# Substitutions in a nanobody against Actinomycetes ChaB

The target was the ChaB protein from Actinomycetes.

Target sequence: MAKTKPDPWASAYTVTSLKDAHEALTHLMPSPDAPPDVWREFYLRSADVYARVAEVDRGHHHEALYWAKRERAKAEGVESDER

Starting nanobody, numbered sequentially along the chain: QVQLQESGGGLVQPGGSLRLSCAASGFTLEDLDMSWVRQAPGEGREWVSDINVEDDFIYYADSVKGRFTIARDNVKNTLYLLMDSLKSDDTAVYYCARFANGKSSVKGRPYWGQGTQVTVSS

The predicted pose of the binder on its target:
């Protein structure tokens, strides 16, 4: 049985506002020189956080959707190094 | 090589204005997502403003809406942040950043500038 580790993303998945999402994700952001796979995972998970926030923070619905789409596009930018 | 150089910061009185510049070299910023991010001493980073590749959606943090304006000048290859009605809470180092996306000609990790200090005090 693999041991249970704290998920550092757990609190990010519970935030209820766009502002709190930005703050949580800033703390989870990899170092600038982290490997591409680390950045790709960060972008994809960040997109999921913003997509959820879009549905609970209705006053920022469109902004949160914008950020979700933007983060997914960045993940594609990392993956597009291949020919 | 790839470089972002911020400038235009300084000491300003409350109510004052500044224009920050972020000159890009080694790449064109035209087809990239660009952001201004600030960090005050002892605090985390705050996304201040963001502009997507199409310039058709612009994000501002609630704390700066109505006072700050982001603009991209593709001819000069420069991103701007126009700051009006500055408050002491705006004191921070301001960084510009670029982000590749699935449509950009540039790929890979984000790049950040070195930052420019903005200090608002009487």
């Amino acid at each position: 049985m693999a041991k249970t580790k704290p998920d550092p993303w757990a609190s990010a998945y519970t935030v209820t506002s766009l502002k709190d999402a930005h703050e949580a994700l800033t703390h989870l952001m990899p170092s600038p020189d982290a490997p591409p796979d680390v950045w790709r995972e960060f972008y994809l998970r960040s997109a999921d956080v913003y997509a959820r926030v879009a549905e609970v923070d209705r006053g920022h619905h469109h902004e949160a959707l914008y950020w979700a789409k933007r983060e997914r596009a960045k993940a594609e930018g990392v993956e597009s190094d291949e020919r | 090589q790839v470089q972002l150089q911020e400038s235009g910061g300084g000491l300003v009185q409350p109510g004052g204005s500044l224009r920050l510049s972020c000159a890009a070299s080694g790449f064109t910023l035209e087809d990239l997502d660009m952001s201004w991010v600030r960090q005050a001493p002892g605090e985390g980073r705050e996304w201040v403003s963001d502009i997507n590749v199409e310039d058709d959606f612009i994000y501002y943090a609630d704390s700066v809406k109505g006072r700050f304006t982001i603009a991209r000048d593709n001819v000069k290859n420069t991103l701007y942040l126009l700051m009006d009605s500055l408050k002491s809470d705006d004191t921070a180092v301001y960084y510009c950043a670029r982000f590749a996306n699935g449509k950009s000609s540039v790929k890979g990790r984000p790049y950040w500038g070195q930052g420019t200090q903005v200090t608002v005090s009487s």

Every structure here was computed rather than measured, and every verdict on binding is a prediction from those modelled interfaces.

## Design 1: Ser35Asn and Pro110Asp

With Ser35Asn in CDR1 and Pro110Asp in CDR3, the nanobody was predicted to bind worse than the starting sequence, which served as the reference. Binder Pro110 had rested against target Trp39, while binder Ser35 had no consistent contact. The variant could not be placed reliably. A carboxylate is plausibly a poor replacement for a nonpolar ring beside tryptophan, though either substitution could have been responsible.

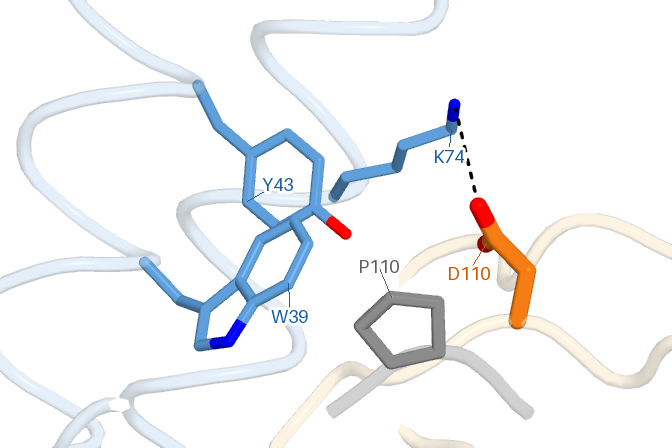
Pro110Asp, with the old side chain in gray, the new one in orange, and target Trp39, Tyr43 and Lys74 in blue. Only one of the repeated predictions is pictured each time, with dashes for its possible hydrogen bonds; the text follows the consensus of the predictions, so the two can differ.

## Design 2: Asn101Gln and Arg109Leu

The CDR3 pair Asn101Gln and Arg109Leu underperformed the reference in silico. Binder Asn101 had touched target Ala73, and binder Arg109 had lain against target Pro32 and hydrogen-bonded to its backbone. A leucine side chain cannot donate that bond, but with no dependable model of the complex, the cause remained uncertain.

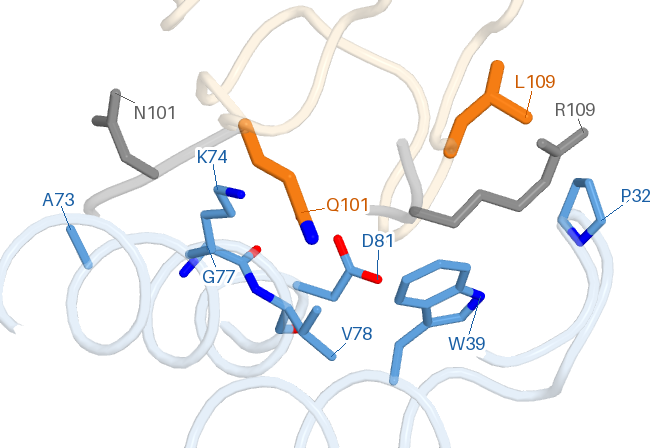
Arg109Leu and Asn101Gln overlaid on the reference pose, near target Pro32, Trp39 and Ala73.

## Design 3: Asn52Tyr and Lys107Leu

Combining Asn52Tyr in CDR2 with Lys107Leu in CDR3 was predicted to be deleterious. In the reference, binder Asn52 only grazed target Tyr66, and binder Lys107 leaned on target Gly77. No convincing binding mode emerged for the variant, and those modest contacts did not explain why.

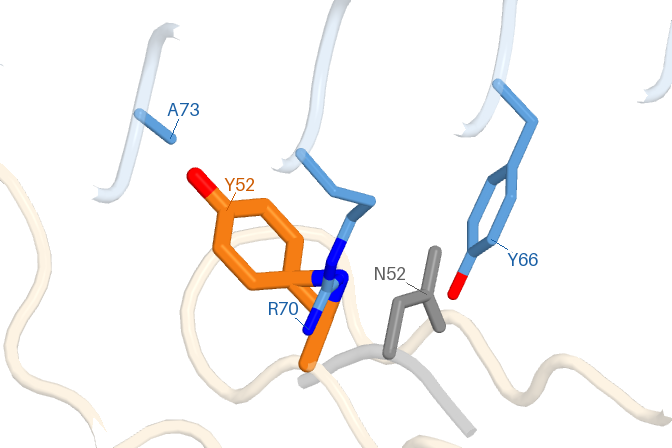
Asn52Tyr beside target Tyr66, Arg70 and Ala73.

## Design 4: Tyr59Thr and Pro110Phe

For Tyr59Thr in CDR2 and Pro110Phe in CDR3, the predicted effect was negative. Binder Tyr59 had hydrogen-bonded to target His22 and nestled among His22, Tyr66 and Trp67. Threonine is probably too short to span that aromatic cluster, and phenylalanine may have crowded target Trp39 where proline had fitted. The variant's placement was too uncertain to check either idea.

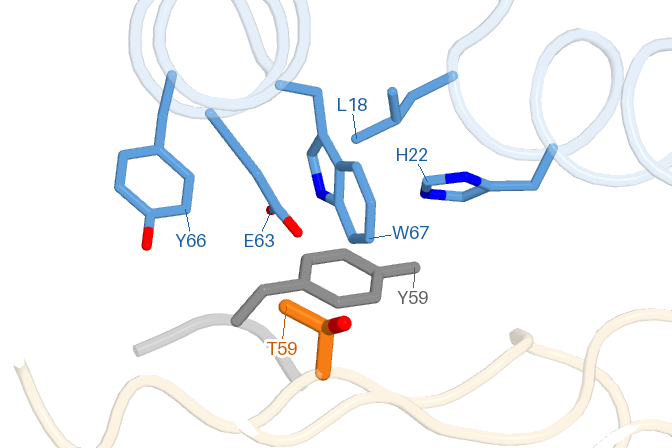
Tyr59Thr with target His22, Tyr66 and Trp67.

## Design 5: Tyr59Gly and Arg109Tyr

A design carrying Tyr59Gly and Arg109Tyr was predicted to bind worse than the reference, and it yielded no trustworthy pose. Glycine removed the CDR2 ring that had met target His22, Tyr66 and Trp67. In CDR3, a rigid aromatic replaced the flexible arginine that had reached the backbone of target Pro32. Either loss might have been enough.

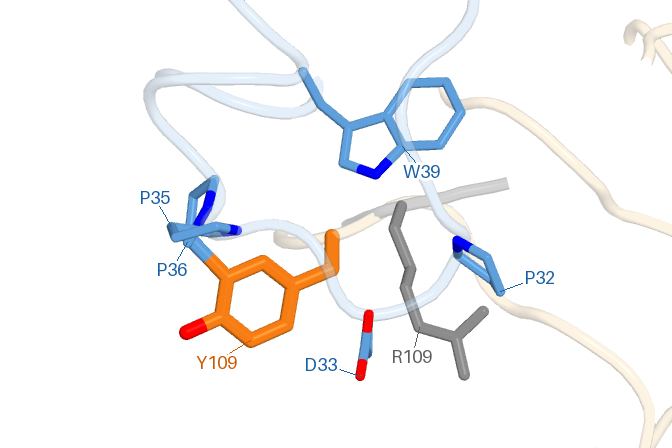
Arg109Tyr near target Pro32, Asp33 and Trp39.

## Design 6: Gly102Ala and Arg109Gln

Gly102Ala and Arg109Gln, both in CDR3, were predicted to be harmful together. Binder Gly102 had formed a backbone-to-backbone hydrogen bond with target Ala73, an approach that an added methyl group could hinder. Glutamine also has less reach than the arginine that had bonded to target Pro32. Both explanations were tentative, since the modelled complex was unreliable.

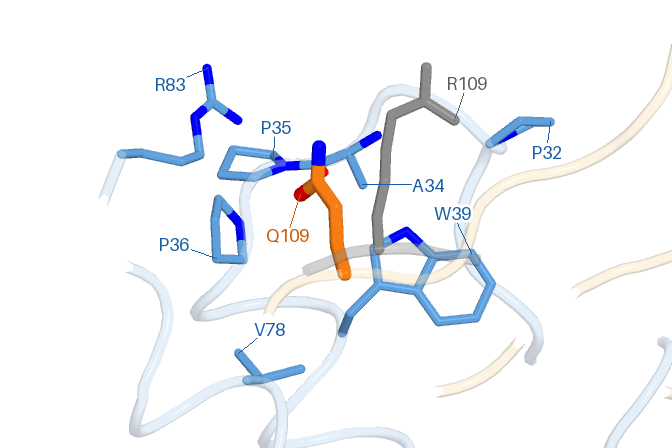
Arg109Gln with target Pro32, Ala34 and Trp39.

## Design 7: Asp50Lys and Ser105Thr

With Asp50Lys in CDR2 and Ser105Thr in CDR3, the nanobody outperformed the reference in silico. Binder Asp50 had formed a salt bridge with target Arg70, hydrogen-bonded to Tyr66 and touched Trp67. Lysine instead hydrogen-bonded to target Tyr50, and the pose shifted. Binder Trp47 traded contact with target Trp67 for a backbone hydrogen bond to Thr26, binder Arg45 moved from target Thr26 to Pro32, and binder Asn52 met target Trp67.

Binder position 105 had no consistent contact before or after, so the charge reversal was the likelier driver, although it was not tested alone. Giving up a salt bridge can apparently pay when the wider interface resettles. This design became the reference.

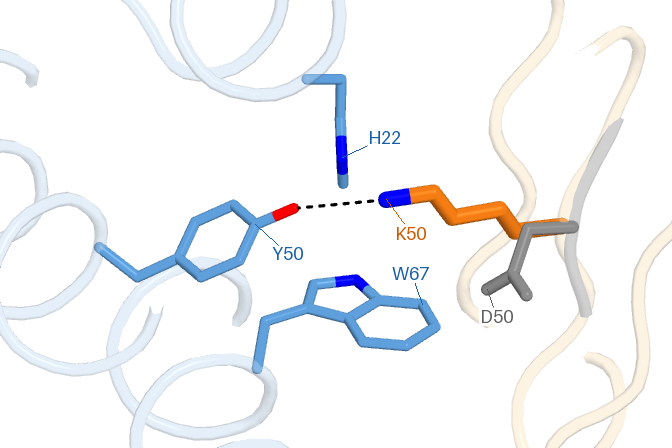
Asp50Lys, with the earlier binder overlaid on the variant's pose, near target His22, Tyr50 and Trp67.

## Design 8: Asn101Tyr and Pro110Ala

Adding Asn101Tyr and Pro110Ala in CDR3 was predicted to be neutral. Binder Asn101 had only brushed target Arg70 and Ala73, whereas tyrosine hydrogen-bonded to Arg70 and lay along Arg70 and Lys74. Alanine preserved proline's contact with target Trp39, suggesting that a small nonpolar side chain sufficed there. The extra contacts brought no net predicted gain, and neither substitution was kept.

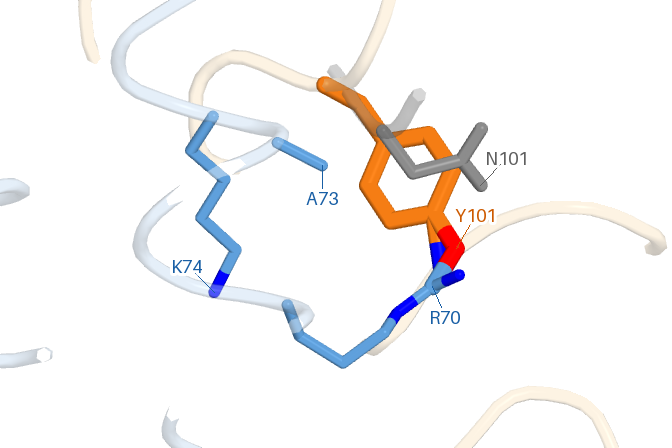
Asn101Tyr beside target Arg70, Ala73 and Lys74.

## Design 9: Asn52Trp and Pro110Gln

The predicted effect of Asn52Trp with Pro110Gln was negative. Binder Asn52 had contacted target Tyr66 and Trp67, but tryptophan retained only Trp67, and the nanobody adopted a different pose. Binder Gln110 lost proline's hold on target Trp39. Excess bulk in CDR2 and added polarity in CDR3 were both plausible causes.

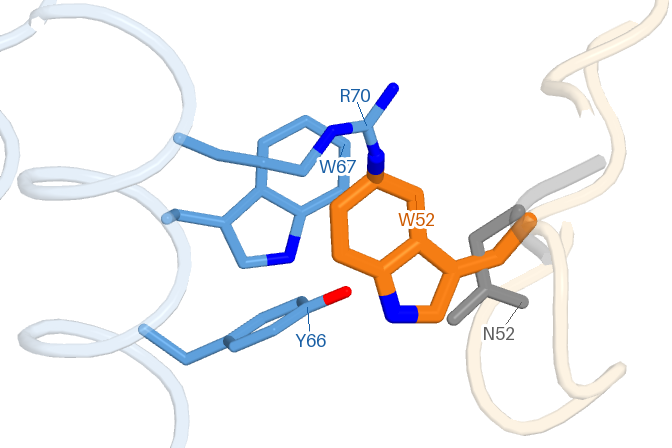
Asn52Trp with target Tyr66, Trp67 and Arg70.

## Design 10: Tyr59Thr and Asn101Gln

Pairing Tyr59Thr with Asn101Gln gave a design that underperformed in silico. In the reference, binder Tyr59 sat against target His22 and hydrogen-bonded to Glu23, while threonine scarcely reached His22 and Glu63. Binder Gln101 gained a hydrogen bond to target Arg70, but the bonds to target Thr26 and Tyr50 disappeared. As in design 4, losing the tyrosine was a reasonable suspect.

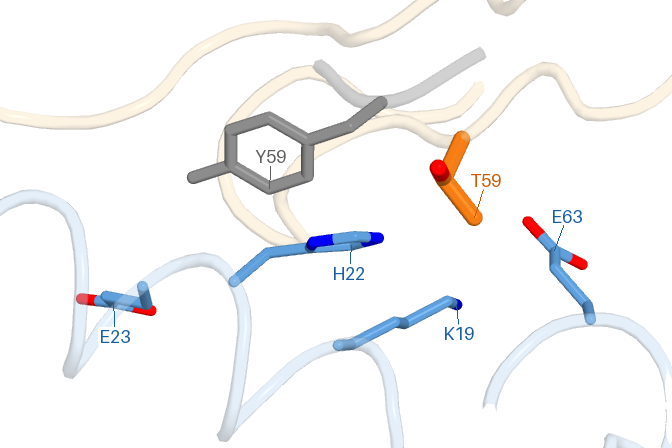
Tyr59Thr near target His22, Glu23 and Glu63.

## Design 11: Phe57Leu and Phe99Leu

Phe57Leu in CDR2 and Phe99Leu in CDR3 were predicted to be deleterious as a pair. Binder Phe57 had covered target Glu63, Tyr66 and Trp67, and binder Phe99 had met target Tyr43 and Lys74. The variant had no well-defined placement. Leucine is still hydrophobic, so at least one site may have needed the size or flat face of a ring.

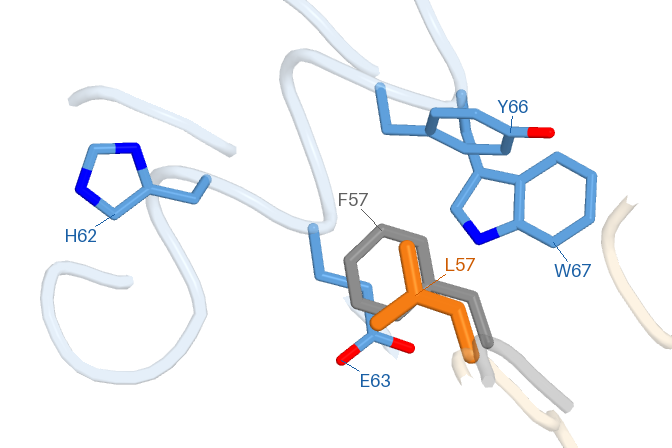
Phe57Leu beside target Glu63, Tyr66 and Trp67.

## Design 12: Val53Ile and Arg109Tyr

After Val53Ile in CDR2 and Arg109Tyr in CDR3, the nanobody was predicted to bind worse. Isoleucine, like valine, made only glancing contact with target Arg70. Binder Arg109 had lain against target Trp39, whereas tyrosine merely skimmed Tyr43 and Val78. The pose shifted and the hydrogen bonds to target Thr26 and Tyr50 were lost, perhaps because arginine had helped to seat CDR3.

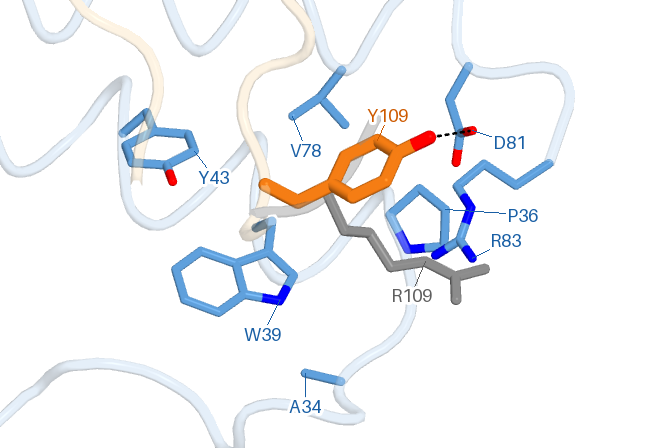
Arg109Tyr with target Trp39, Tyr43 and Val78.

## Design 13: Val53Asp and Lys107Asn

Together, Val53Asp and Lys107Asn were predicted to be harmless, with no advantage over the reference. Where valine had hardly engaged, binder Asp53 formed a salt bridge with target Arg70 and a hydrogen bond to Tyr66. Binder position 107 stayed at the fringe of the interface. The contacts did not explain the lack of gain, and the reference was retained.

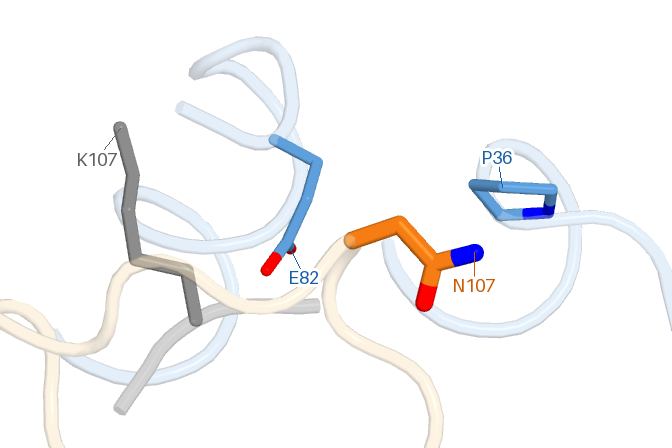
Lys107Asn near target Pro36 and Glu82.

## Design 14: Asn52Val and Asn101Met

The combination of Asn52Val and Asn101Met was predicted to be harmful. Binder Val52 kept asparagine's contact with target Trp67 but lost Tyr66, while binder Met101 settled against target Arg70. The pose moved, giving binder Glu54 a salt bridge to target Arg70 but breaking the hydrogen bonds to target Thr26 and Tyr50. The gains apparently did not offset the losses.

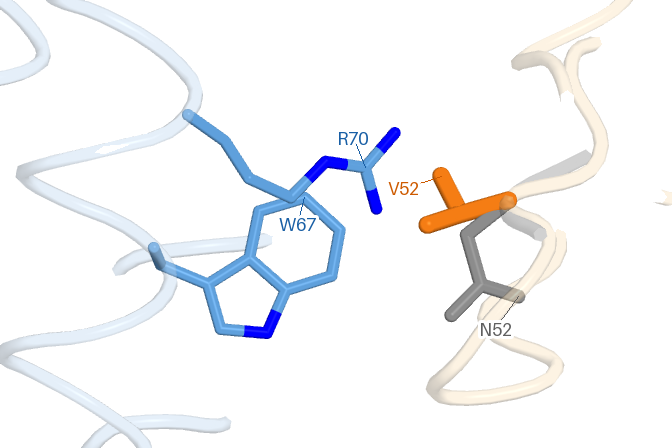
Asn52Val beside target Trp67 and Arg70.

## Design 15: Ile51Gln and Glu54Asp

With Ile51Gln and Glu54Asp in CDR2, the nanobody was predicted to bind far better than the reference. Binder Glu54 had no consistent contact, but the shorter aspartate tucked against target Tyr66 and Arg70 and made a backbone hydrogen bond to Tyr66. Binder Ile51 had grazed target Trp67, while glutamine made no lasting contact.

Nearby, binder Asn52 exchanged its packing against target Tyr66 and Trp67 for a hydrogen bond to Tyr66. Binder Lys50 left target Tyr50 to lie against Trp67, and binder Arg45 gained target Met29. This suggested a better fit of the whole CDR2 loop, to which either substitution could have contributed. Both were carried forward in the new reference.

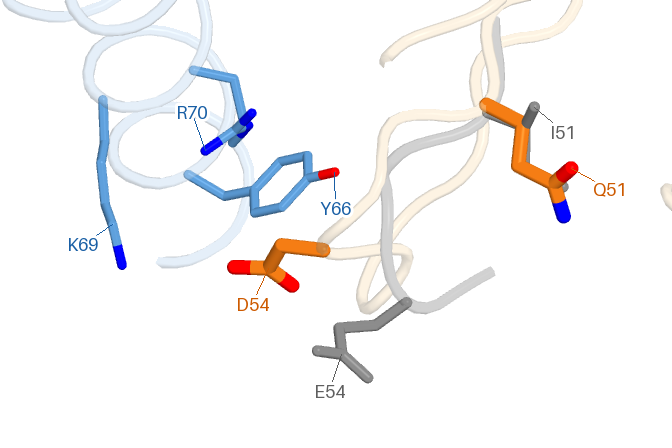
Glu54Asp and Ile51Gln with target Tyr66, Lys69 and Arg70.

## Design 16: Asn52Trp and Pro110Gln

On the updated reference, Asn52Trp and Pro110Gln underperformed in silico by a wide margin. Binder Asn52 had hydrogen-bonded to target Tyr66 and Lys74. Tryptophan made neither bond and instead pressed against target Met29, Trp67 and Arg70 in a shifted pose. Binder Gln110 again lost target Trp39, and binder Trp47 lost its bond to target Thr26. The penalty may have exceeded that in design 9 because the asparagine now had polar partners to lose.

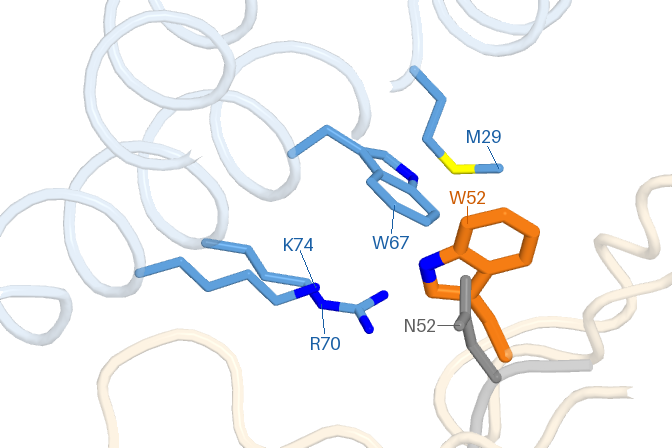
Asn52Trp among target Met29, Trp67, Arg70 and Lys74.

## Design 17: Asn52Trp and Phe57Tyr

For the CDR2 pair Asn52Trp and Phe57Tyr, the predicted effect was strongly negative. Tryptophan touched only target Trp67, again forfeiting asparagine's hydrogen bonds. Binder Phe57 had rested on target Glu63, Tyr66 and Trp67, but in the shifted pose tyrosine met His22 and bonded to Glu23. The salt bridge from binder Asp33 to target Lys74 also broke. Asn52Trp was shared with design 16, making it the leading suspect without isolating it.

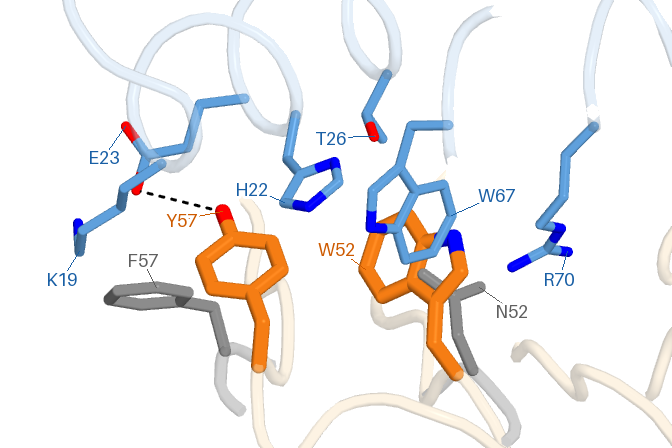
Phe57Tyr and Asn52Trp near target His22, Glu23 and Trp67.

## Design 18: Val106Gly and Lys107Arg

Val106Gly and Lys107Arg in CDR3 were predicted to be neutral and were not kept. Binder position 106 only brushed target Gly77 with either residue, and arginine touched Gly77 more lightly than lysine had. Binder Arg109 lost its hydrogen bonds to the backbone of target Asp33 and Ala34, suggesting that those bonds were dispensable here.

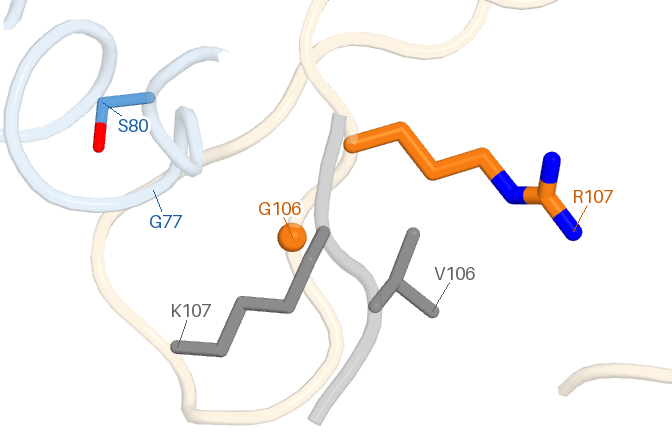
Lys107Arg and Val106Gly beside target Gly77 and Ser80.

## What the predictions favored

The best overall was design 15, which carried Asp50Lys, Ile51Gln, Glu54Asp and Ser105Thr. It was predicted to bind far better than the starting nanobody, with a confidently modelled interface.

Final sequence: QVQLQESGGGLVQPGGSLRLSCAASGFTLEDLDMSWVRQAPGEGREWVSKQNVDDDFIYYADSVKGRFTIARDNVKNTLYLLMDSLKSDDTAVYYCARFANGKSTVKGRPYWGQGTQVTVSS

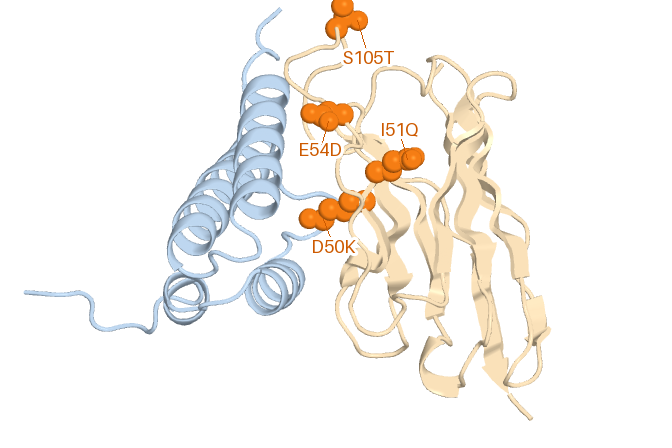
The whole final complex, with the target in pale blue, the binder in pale orange and the side chains that differ from the start as orange spheres.

Along the target helix bearing Tyr66, Trp67, Arg70 and Lys74, the predictions favored compact polar side chains supported by aromatic rings. The binder's Asp33 supplied salt bridges, its Asn52 and Asp54 made hydrogen bonds, and its Lys50, Phe57 and Tyr59 gathered around target Trp67. Farther along, binder Gly102 and Gly108 bonded backbone to backbone with target Ala73 and Gly77.

Around target Trp39, the favored binder residues were an aromatic Phe99, a long Arg109 and a small nonpolar proline or alanine at 110. The framework also took part: binder Val37, Arg45, Trp47 and Trp112 covered the patch formed by target Thr26, Met29 and Pro32.

Because substitutions came in pairs, these preferences remain inferences. The predictions argued against bulky or hydrophobic replacements for binder Asn52, removing the rings at 57, 59 and 99, replacing Arg109, and polar or large residues at 110. They gave no net reward for extra bonds to target Arg70, and favored designs that kept both CDR2 and CDR3 seated while preserving the backbone hydrogen bond from binder Trp47 to target Thr26.